A phenylalanine sits in a loop of the Rariglobus hedericola tail fiber protein, among prolines and leucines that offer a binder an oily surface. Our starting minibinder lies across this site with two helices joined by a short loop, 64 residues in all.

Target sequence: MWHSLSPRVGLAAFNFAPAGFVSCDGTHLEVEKYPDLFGLLGARFGGDGVSTFATPDLSALREFTATLPIISTEANNDQDVLGVIRNAGGCGNLAAYHRCDGTLLDITANTALYALLGHAYVVAPLAMPPVAAEPNPPWWKKWLGAKPQVTRQTVQSTFALPDLHALEALSGERYLICISGFFPSRTST

Starting binder: SKEEEKRIKKIETAYIALIELIKLAKKAKDTDQTKIFSNLAILLGEHYKGKSKKIAELYKEVLQ

Structure prediction before any mutation:
Amino acid sequence: MWHSLSPRVGLAAFNFAPAGFVSCDGTHLEVEKYPDLFGLLGARFGGDGVSTFATPDLSALREFTATLPIISTEANNDQDVLGVIRNAGGCGNLAAYHRCDGTLLDITANTALYALLGHAYVVAPLAMPPVAAEPNPPWWKKWLGAKPQVTRQTVQSTFALPDLHALEALSGERYLICISGFFPSRTST
Amino acid sequence: SKEEEKRIKKIETAYIALIELIKLAKKAKDTDQTKIFSNLAILLGEHYKGKSKKIAELYKEVLQ
């Protein structure tokens, strides 16, 4: 499917890089373990370019996207991974994806996705301590949708997808989250 | 403040990484990845061009 030589950066709606990916946090990697990724990146982002190289450091973007930037370790990895976000233009299997619009999904119909996201994208009135409103919110909060506030009964039966509608409005691109795909597993260390 | 300076340095690091990713995506003729990285660079450039000389210079290149 993928014949491109460009790096494949995605956004995870969970907090780890799944197998087949590494986090875009500037980590130095061994060329011997990640030859395909080294072939795409070289030492542009650090490392000695012989035995080591580094990933792009996009970690500052986590606050703007409410997601974890990850990069594919394989040049031809087009696997649909549950909970990973892509833009619509690069997605060939739209049936496995849902728009990142803050939709509430039923937990019993989406147990694997719920195990990854939990209630990270809602405000649960009974599960949240009282928190003073941020008096001067950072400018990028307007680019993230408000987390829906839900009832106690709704929290027990549903969870929310990320809401990236403001970023869609800026870019003209839809952001889609995989709701049916391979369950992300951690790479054994 | 020192906290804001640290934050701007992290943003500058991410901005430089985006620029390199844009170059790689363009070289590979990957229009989808080019759009993703360019739109993020435009977002950050608009908000940090007055706070970082480095971002202001790089942002001019993105707009070309």

Every structure and outcome here is computed by prediction, and none is measured. Each mutant is built from the best design so far, called the reference, and compared with it. Mutations always refer to the binder.

## Mutant 1: loop and second helix

Problem: What do Asp30Lys, Gln33Asn and His47Ser do together?

Solution: The mutant is expected to be a much weaker binder. Loop residue Asp30 hydrogen-bonds to the target's Ser6, but lysine finds no lasting partner. The shorter Asn33 loses glutamine's bond to the backbone of target Val9, and Ser47 gives up target Trp139. Any of these losses could contribute.

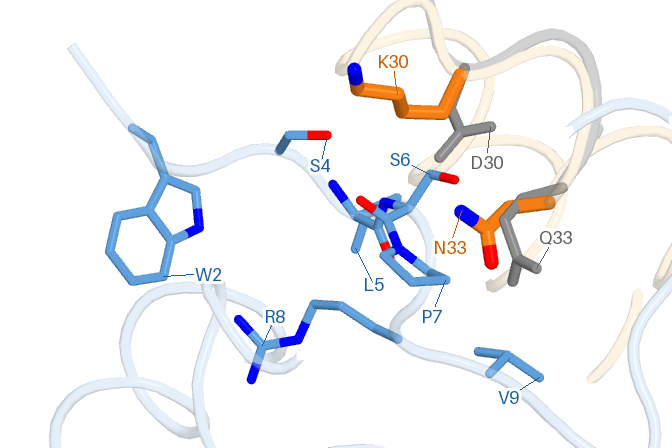
Gln33Asn and Asp30Lys near target Ser6 and Val9, with old side chains gray, new ones orange and target residues blue. Dashes in these pictures mark polar contacts in a single prediction; the description keeps to bonds found in a majority of the models.

## Mutant 2: both helices

Problem: How do Arg7Ile, Glu20Tyr and Gln33Ile fare?

Solution: They are predicted to be severely damaging. Tyr20 adds packing on the target's Arg44, but isoleucine can neither keep Arg7's salt bridge to target Glu63 nor reproduce Gln33's hydrogen bond. Asp30 also loses its bond to target Ser6.

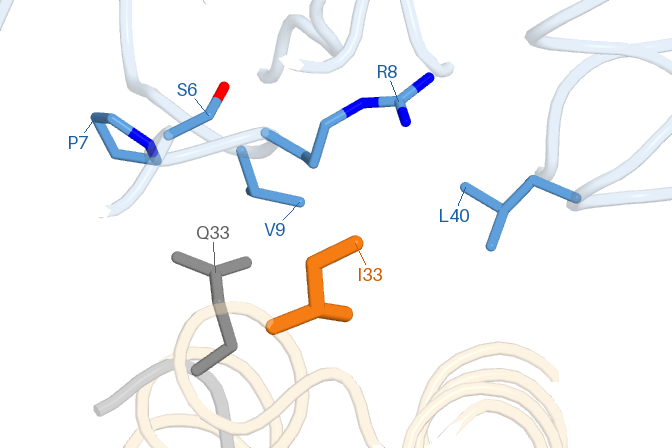
Gln33Ile with target Ser6, Val9 and Leu40.

## Mutant 3: two aromatic rings

Problem: What follows from His47Lys and Tyr48Met, late in the second helix?

Solution: This mutant is expected to be a stronger binder and becomes the reference. Both old rings rest on the target's Trp139. Now Lys47 lies against target Phe64, while Met48 has no lasting contact. The binder's Leu40 and Leu43 gain target Leu61 and Leu167, respectively, so the helix may sit better on this hydrophobic patch.

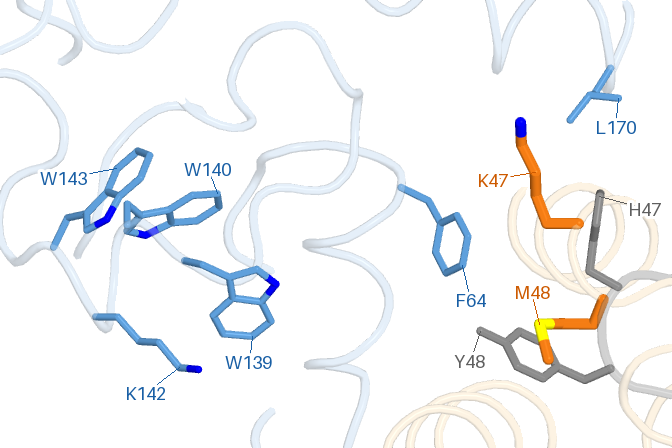
His47Lys and Tyr48Met with target Phe64 and Trp139.

## Mutant 4: early in the second helix

Problem: What about the hydrophobic pair Gln33Leu and Lys35Phe?

Solution: A much weaker binder is expected. Leu33 trades the target's Arg8 and Val9 backbone for Ser6, and Phe35 only grazes target Glu173. Both nonpolar groups land in polar surroundings, which may suit them poorly.

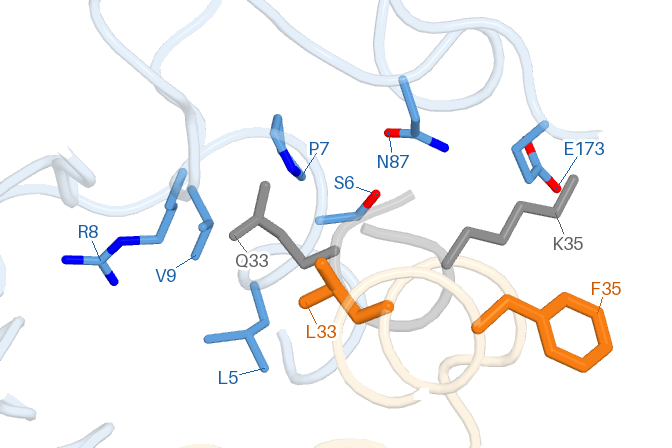
Gln33Leu and Lys35Phe with target Ser6, Val9 and Glu173.

## Mutant 5: mid-helix positions

Problem: What happens with Ala14Lys, Leu21Lys and Ile42Thr?

Solution: The set is predicted to be highly damaging, and the binder cannot be placed with confidence. In the reference, Ala14 touches the target's Leu58, Leu21 nestles among target Pro7, Phe45, Pro56 and Leu58, and Ile42 is peripheral. Burying charges in that oily patch is a plausible cause.

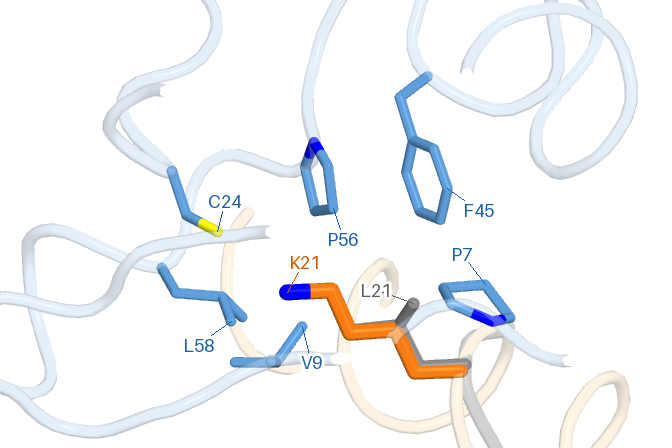
Leu21Lys, laid onto the earlier design's pose, with target Pro7, Phe45, Pro56 and Leu58.

## Mutant 6: an aspartate and a ring

Problem: Where do Asp30Gly and Phe37Leu lead?

Solution: We expect far weaker binding, again without a reliable modelled position. Glycine removes the carboxylate that holds the target's Ser6 and Arg8, and leucine replaces a ring resting on target Val9. Their separate effects are unknown.

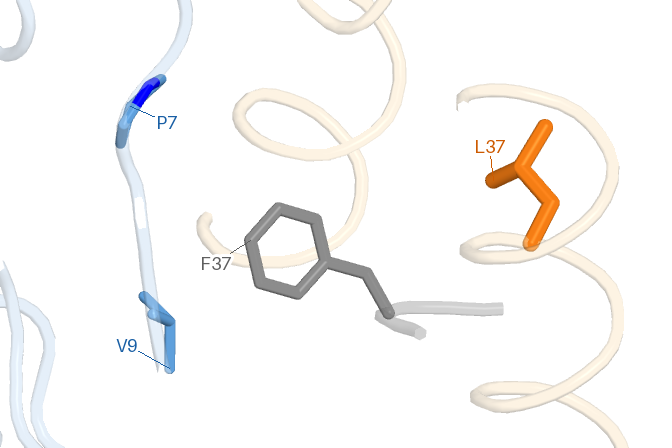
Phe37Leu, laid onto the earlier design's pose, with target Pro7 and Val9.

## Mutant 7: an isomer and a base

Problem: Do Leu24Ile and Lys35Arg make a difference?

Solution: Both together are predicted to be tolerated, and the reference stays. In the first helix, Ile24 keeps leucine's packing on the target's Pro7 and Arg44. Arg35 adds a salt bridge to target Glu173 without evident benefit.

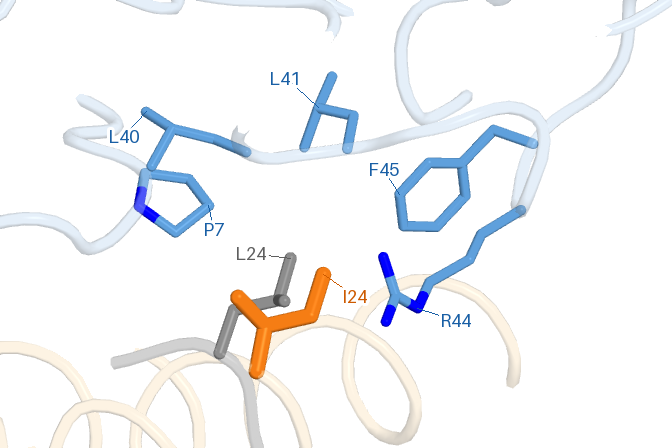
Leu24Ile with target Pro7 and Arg44.

## Mutant 8: first helix and loop

Problem: What is the effect of Ala17Asn with Lys29Gly?

Solution: Predicted binding is about the same, so neither is kept. Asn17 retains alanine's contact with the target's Phe45, reaches Pro56 and hydrogen-bonds to the Asp57 backbone. The binder's Thr13 loses that same aspartate, perhaps offsetting the gain. Position 29 stays clear of the target.

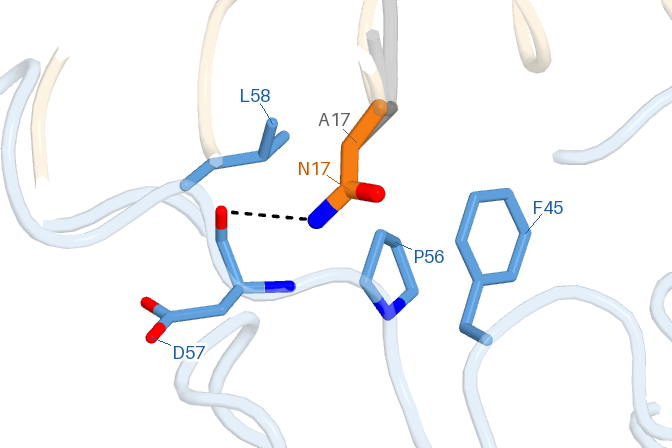
Ala17Asn with target Phe45, Pro56 and Asp57.

## Mutant 9: moving a negative charge

Problem: How does the design respond to Leu21Glu and Asp32Asn?

Solution: The pair is predicted to be very damaging. Glu21 keeps the target's Pro7 but leaves Phe45, Pro56 and Leu58, while neutral Asn32 drops a salt bridge to target Arg86. Together with Leu21Lys, this suggests the patch rejects either charge.

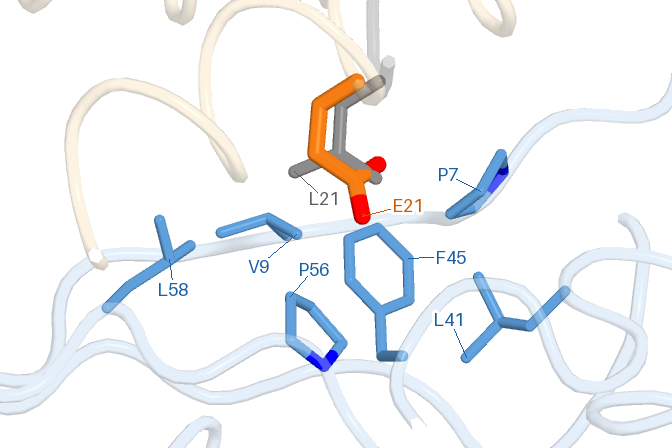
Leu21Glu with target Pro7, Phe45, Pro56 and Leu58.

## Mutant 10: a ring, an acid and a glycine

Problem: What comes of Lys10Phe, Ala17Glu and Gln33Gly?

Solution: The trio is predicted to be tolerated, leaving the reference in place. Phe10 settles on the target's Ala60, and Glu17 makes the contacts seen with asparagine. Gly33 lacks the bond to target Val9, so that bond appears dispensable, at least in this company.

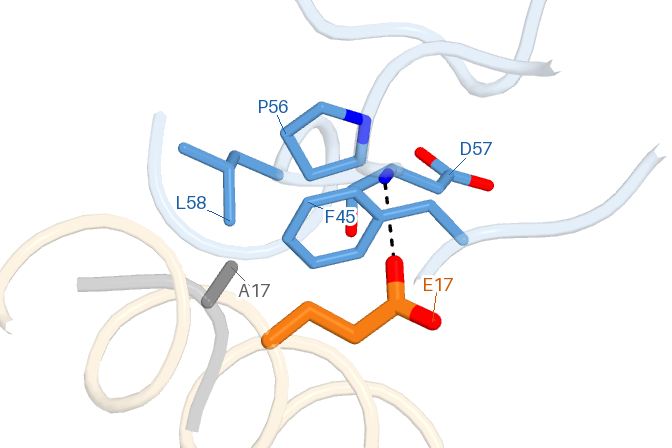
Ala17Glu with target Phe45, Pro56 and Asp57.

## Mutant 11: rings on the second helix

Problem: What do Ile36Phe, Phe37Tyr and Lys47His bring?

Solution: Expected binding is essentially unchanged, and the reference stands. Phe36 spreads beyond the target's Asn87 onto Val9, Leu11 and Tyr175. Tyr37 adds hydrogen bonds to the backbone of target Pro7 and Val9, while Gln33 loses its bond to the latter. His47 rests on target Phe64 as lysine does, so mutant 3's gain may not require lysine.

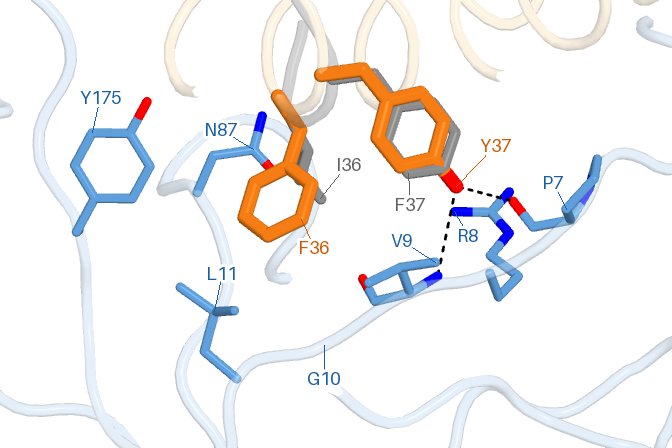
Ile36Phe and Phe37Tyr with target Pro7, Val9, Leu11 and Tyr175.

## Mutant 12: two amides and a leucine

Problem: How do Ala17Asn, Asp32Gln and Ile36Leu combine?

Solution: They are predicted to be advantageous, and all enter the new reference. Asn17 again bonds to the target's Asp57 backbone. Gln32 exchanges the salt bridge with target Arg86 for hydrogen bonds to Asn87 and the Gly90 backbone. Leu36 shifts from target Asn87 to Val9, a natural hydrophobic partner. No mutation can be credited alone.

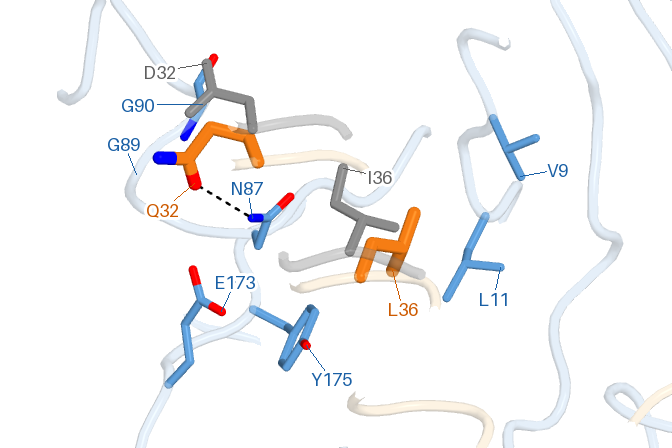
Asp32Gln and Ile36Leu with target Val9, Asn87 and Gly90.

## Mutant 13: positions 24, 32 and 35

Problem: What changes with Leu24Ile, Gln32Asp and Lys35Arg?

Solution: They are predicted to be neutral overall and are not kept. Ile24 slides from the target's Pro7 toward Leu40 and Phe45. Asp32 retains only its backbone bond to target Asn87, and Arg35 pairs with target Glu173.

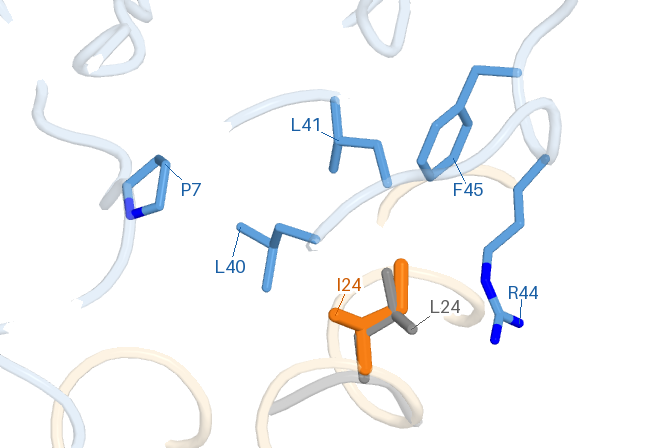
Leu24Ile with target Leu40, Arg44 and Phe45.

## Mutant 14: two acids and a tyrosine

Problem: What results from Lys10Glu, Leu24Glu and Asp30Tyr?

Solution: This mutant is expected to be a weaker binder. Glu10 hardly reaches the target, and Glu24 gains a salt bridge to target Arg44 but leaves Pro7. Tyr30 packs on target Ser6, Pro7 and Leu40, sacrificing aspartate's polar bonds. Every replacement of Asp30 has accompanied a predicted decline, though never as a lone mutation.

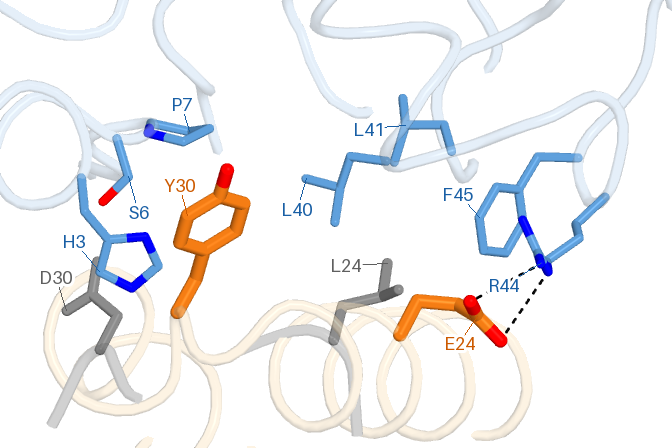
Asp30Tyr and Leu24Glu with target Ser6, Pro7 and Arg44.

## Mutant 15: the N-terminus and position 32

Problem: Do Glu3Lys, Lys6Ala and Gln32Asp matter?

Solution: They are predicted to be tolerated, and the reference holds. Positions 3 and 6 have no persistent target contact before or after. Asp32 still bonds to the target's Asn87 and Gly90, so glutamine seems unnecessary for mutant 12's gain.

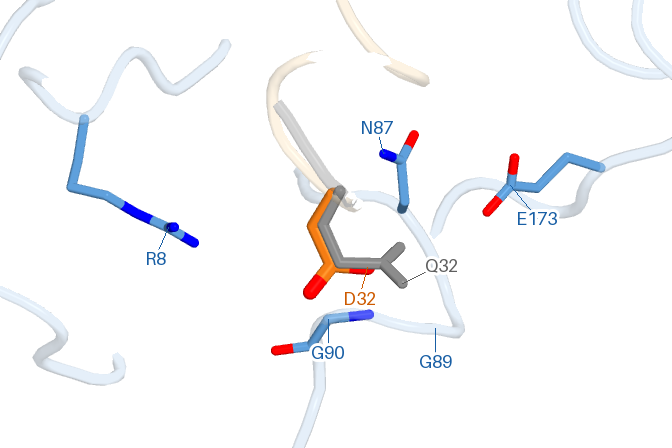
Gln32Asp with target Asn87 and Gly90.

## Mutant 16: positions 32 and 35

Problem: What about just Gln32Asp and Lys35Arg?

Solution: Binding is expected to be similar, so the reference remains. Asp32 loses glutamine's side-chain hydrogen bonds but keeps its backbone bond to the target's Asn87. Arg35's salt bridge to target Glu173 again yields no net gain.

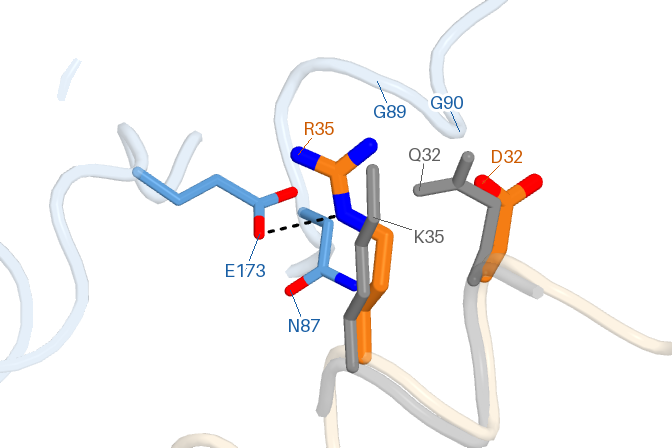
Gln32Asp and Lys35Arg with target Asn87 and Glu173.

## Mutant 17: positions 24 and 35

Problem: How do Leu24Ile and Lys35Arg behave in the current reference?

Solution: They are again predicted to be tolerated and are not adopted. Ile24 adds the target's Phe45 to Pro7 and Arg44. Arg35, like lysine, only skims target Glu173, so its salt bridge seems unreliable.

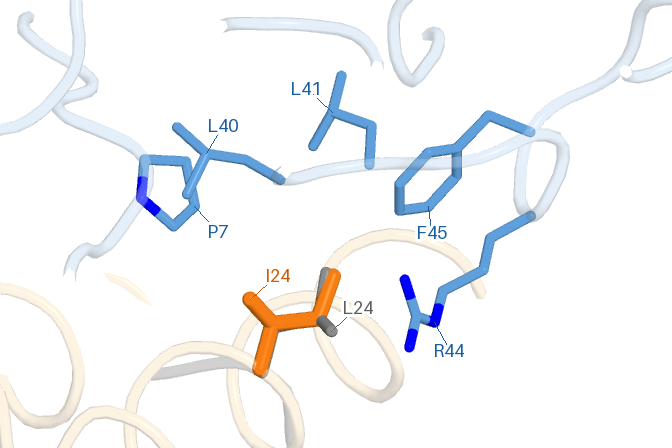
Leu24Ile with target Pro7, Arg44 and Phe45.

## Mutant 18: positions 24 and 32

Problem: What does pairing Leu24Ile with Gln32Asp do?

Solution: Neither a stronger nor a weaker binder is expected, and the reference is retained. Ile24 swaps the target's Pro7 for Phe45, trading one nonpolar contact for another. Asp32 again holds target Asn87 through its backbone, which needs no particular side chain.

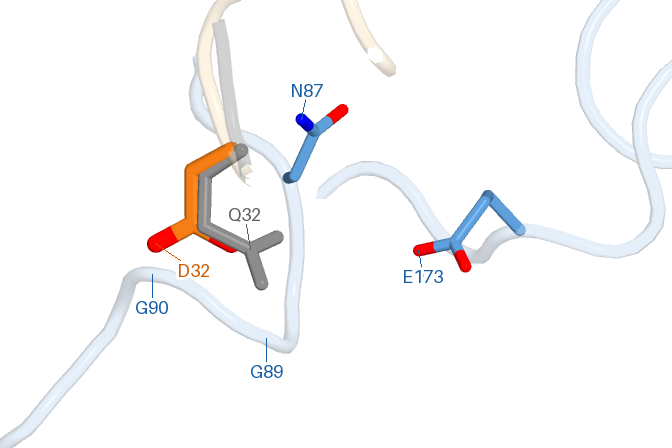
Gln32Asp with target Asn87 and Gly90.

## What this target wants

The best design is mutant 12, which carries Ala17Asn, Asp32Gln, Ile36Leu, His47Lys and Tyr48Met. It is expected to be a stronger binder than the start, and its interface is modelled with confidence.

Final binder: SKEEEKRIKKIETAYINLIELIKLAKKAKDTQQTKLFSNLAILLGEKMKGKSKKIAELYKEVLQ

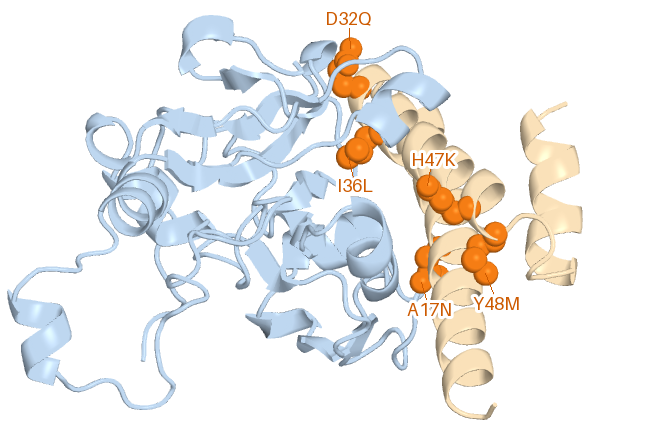
The final complex, with the target pale blue, the binder pale orange and side chains that differ from the start as orange spheres.

Mutations always come in groups here, so advice on single positions is inferred. On the first helix, the predictions favor a small residue at 14, leucine at 21 against the target's Phe45, Pro56 and Leu58, and leucine or isoleucine at 24. Position 17 accepts a polar group that reaches the backbone of target Asp57. They also favor keeping Arg7 for target Glu63, and Asp30 for target Ser6 and Arg8.

On the second helix, they favor leucine at 36 and an aromatic ring at 37, both on target Val9. Leucines at 40, 43 and 44 cover target Leu61, Phe64 and Leu167, though these binder positions are never varied. Position 32 takes glutamine or aspartate, 35 lysine or arginine, and 47 lysine or histidine alongside Met48.

The predictions argue against charges at 14 and 21, replacing Asp30, and putting asparagine, isoleucine or leucine in place of Gln33, although glycine is tolerated there. An extra salt bridge at the rim brings no predicted gain in these mutants.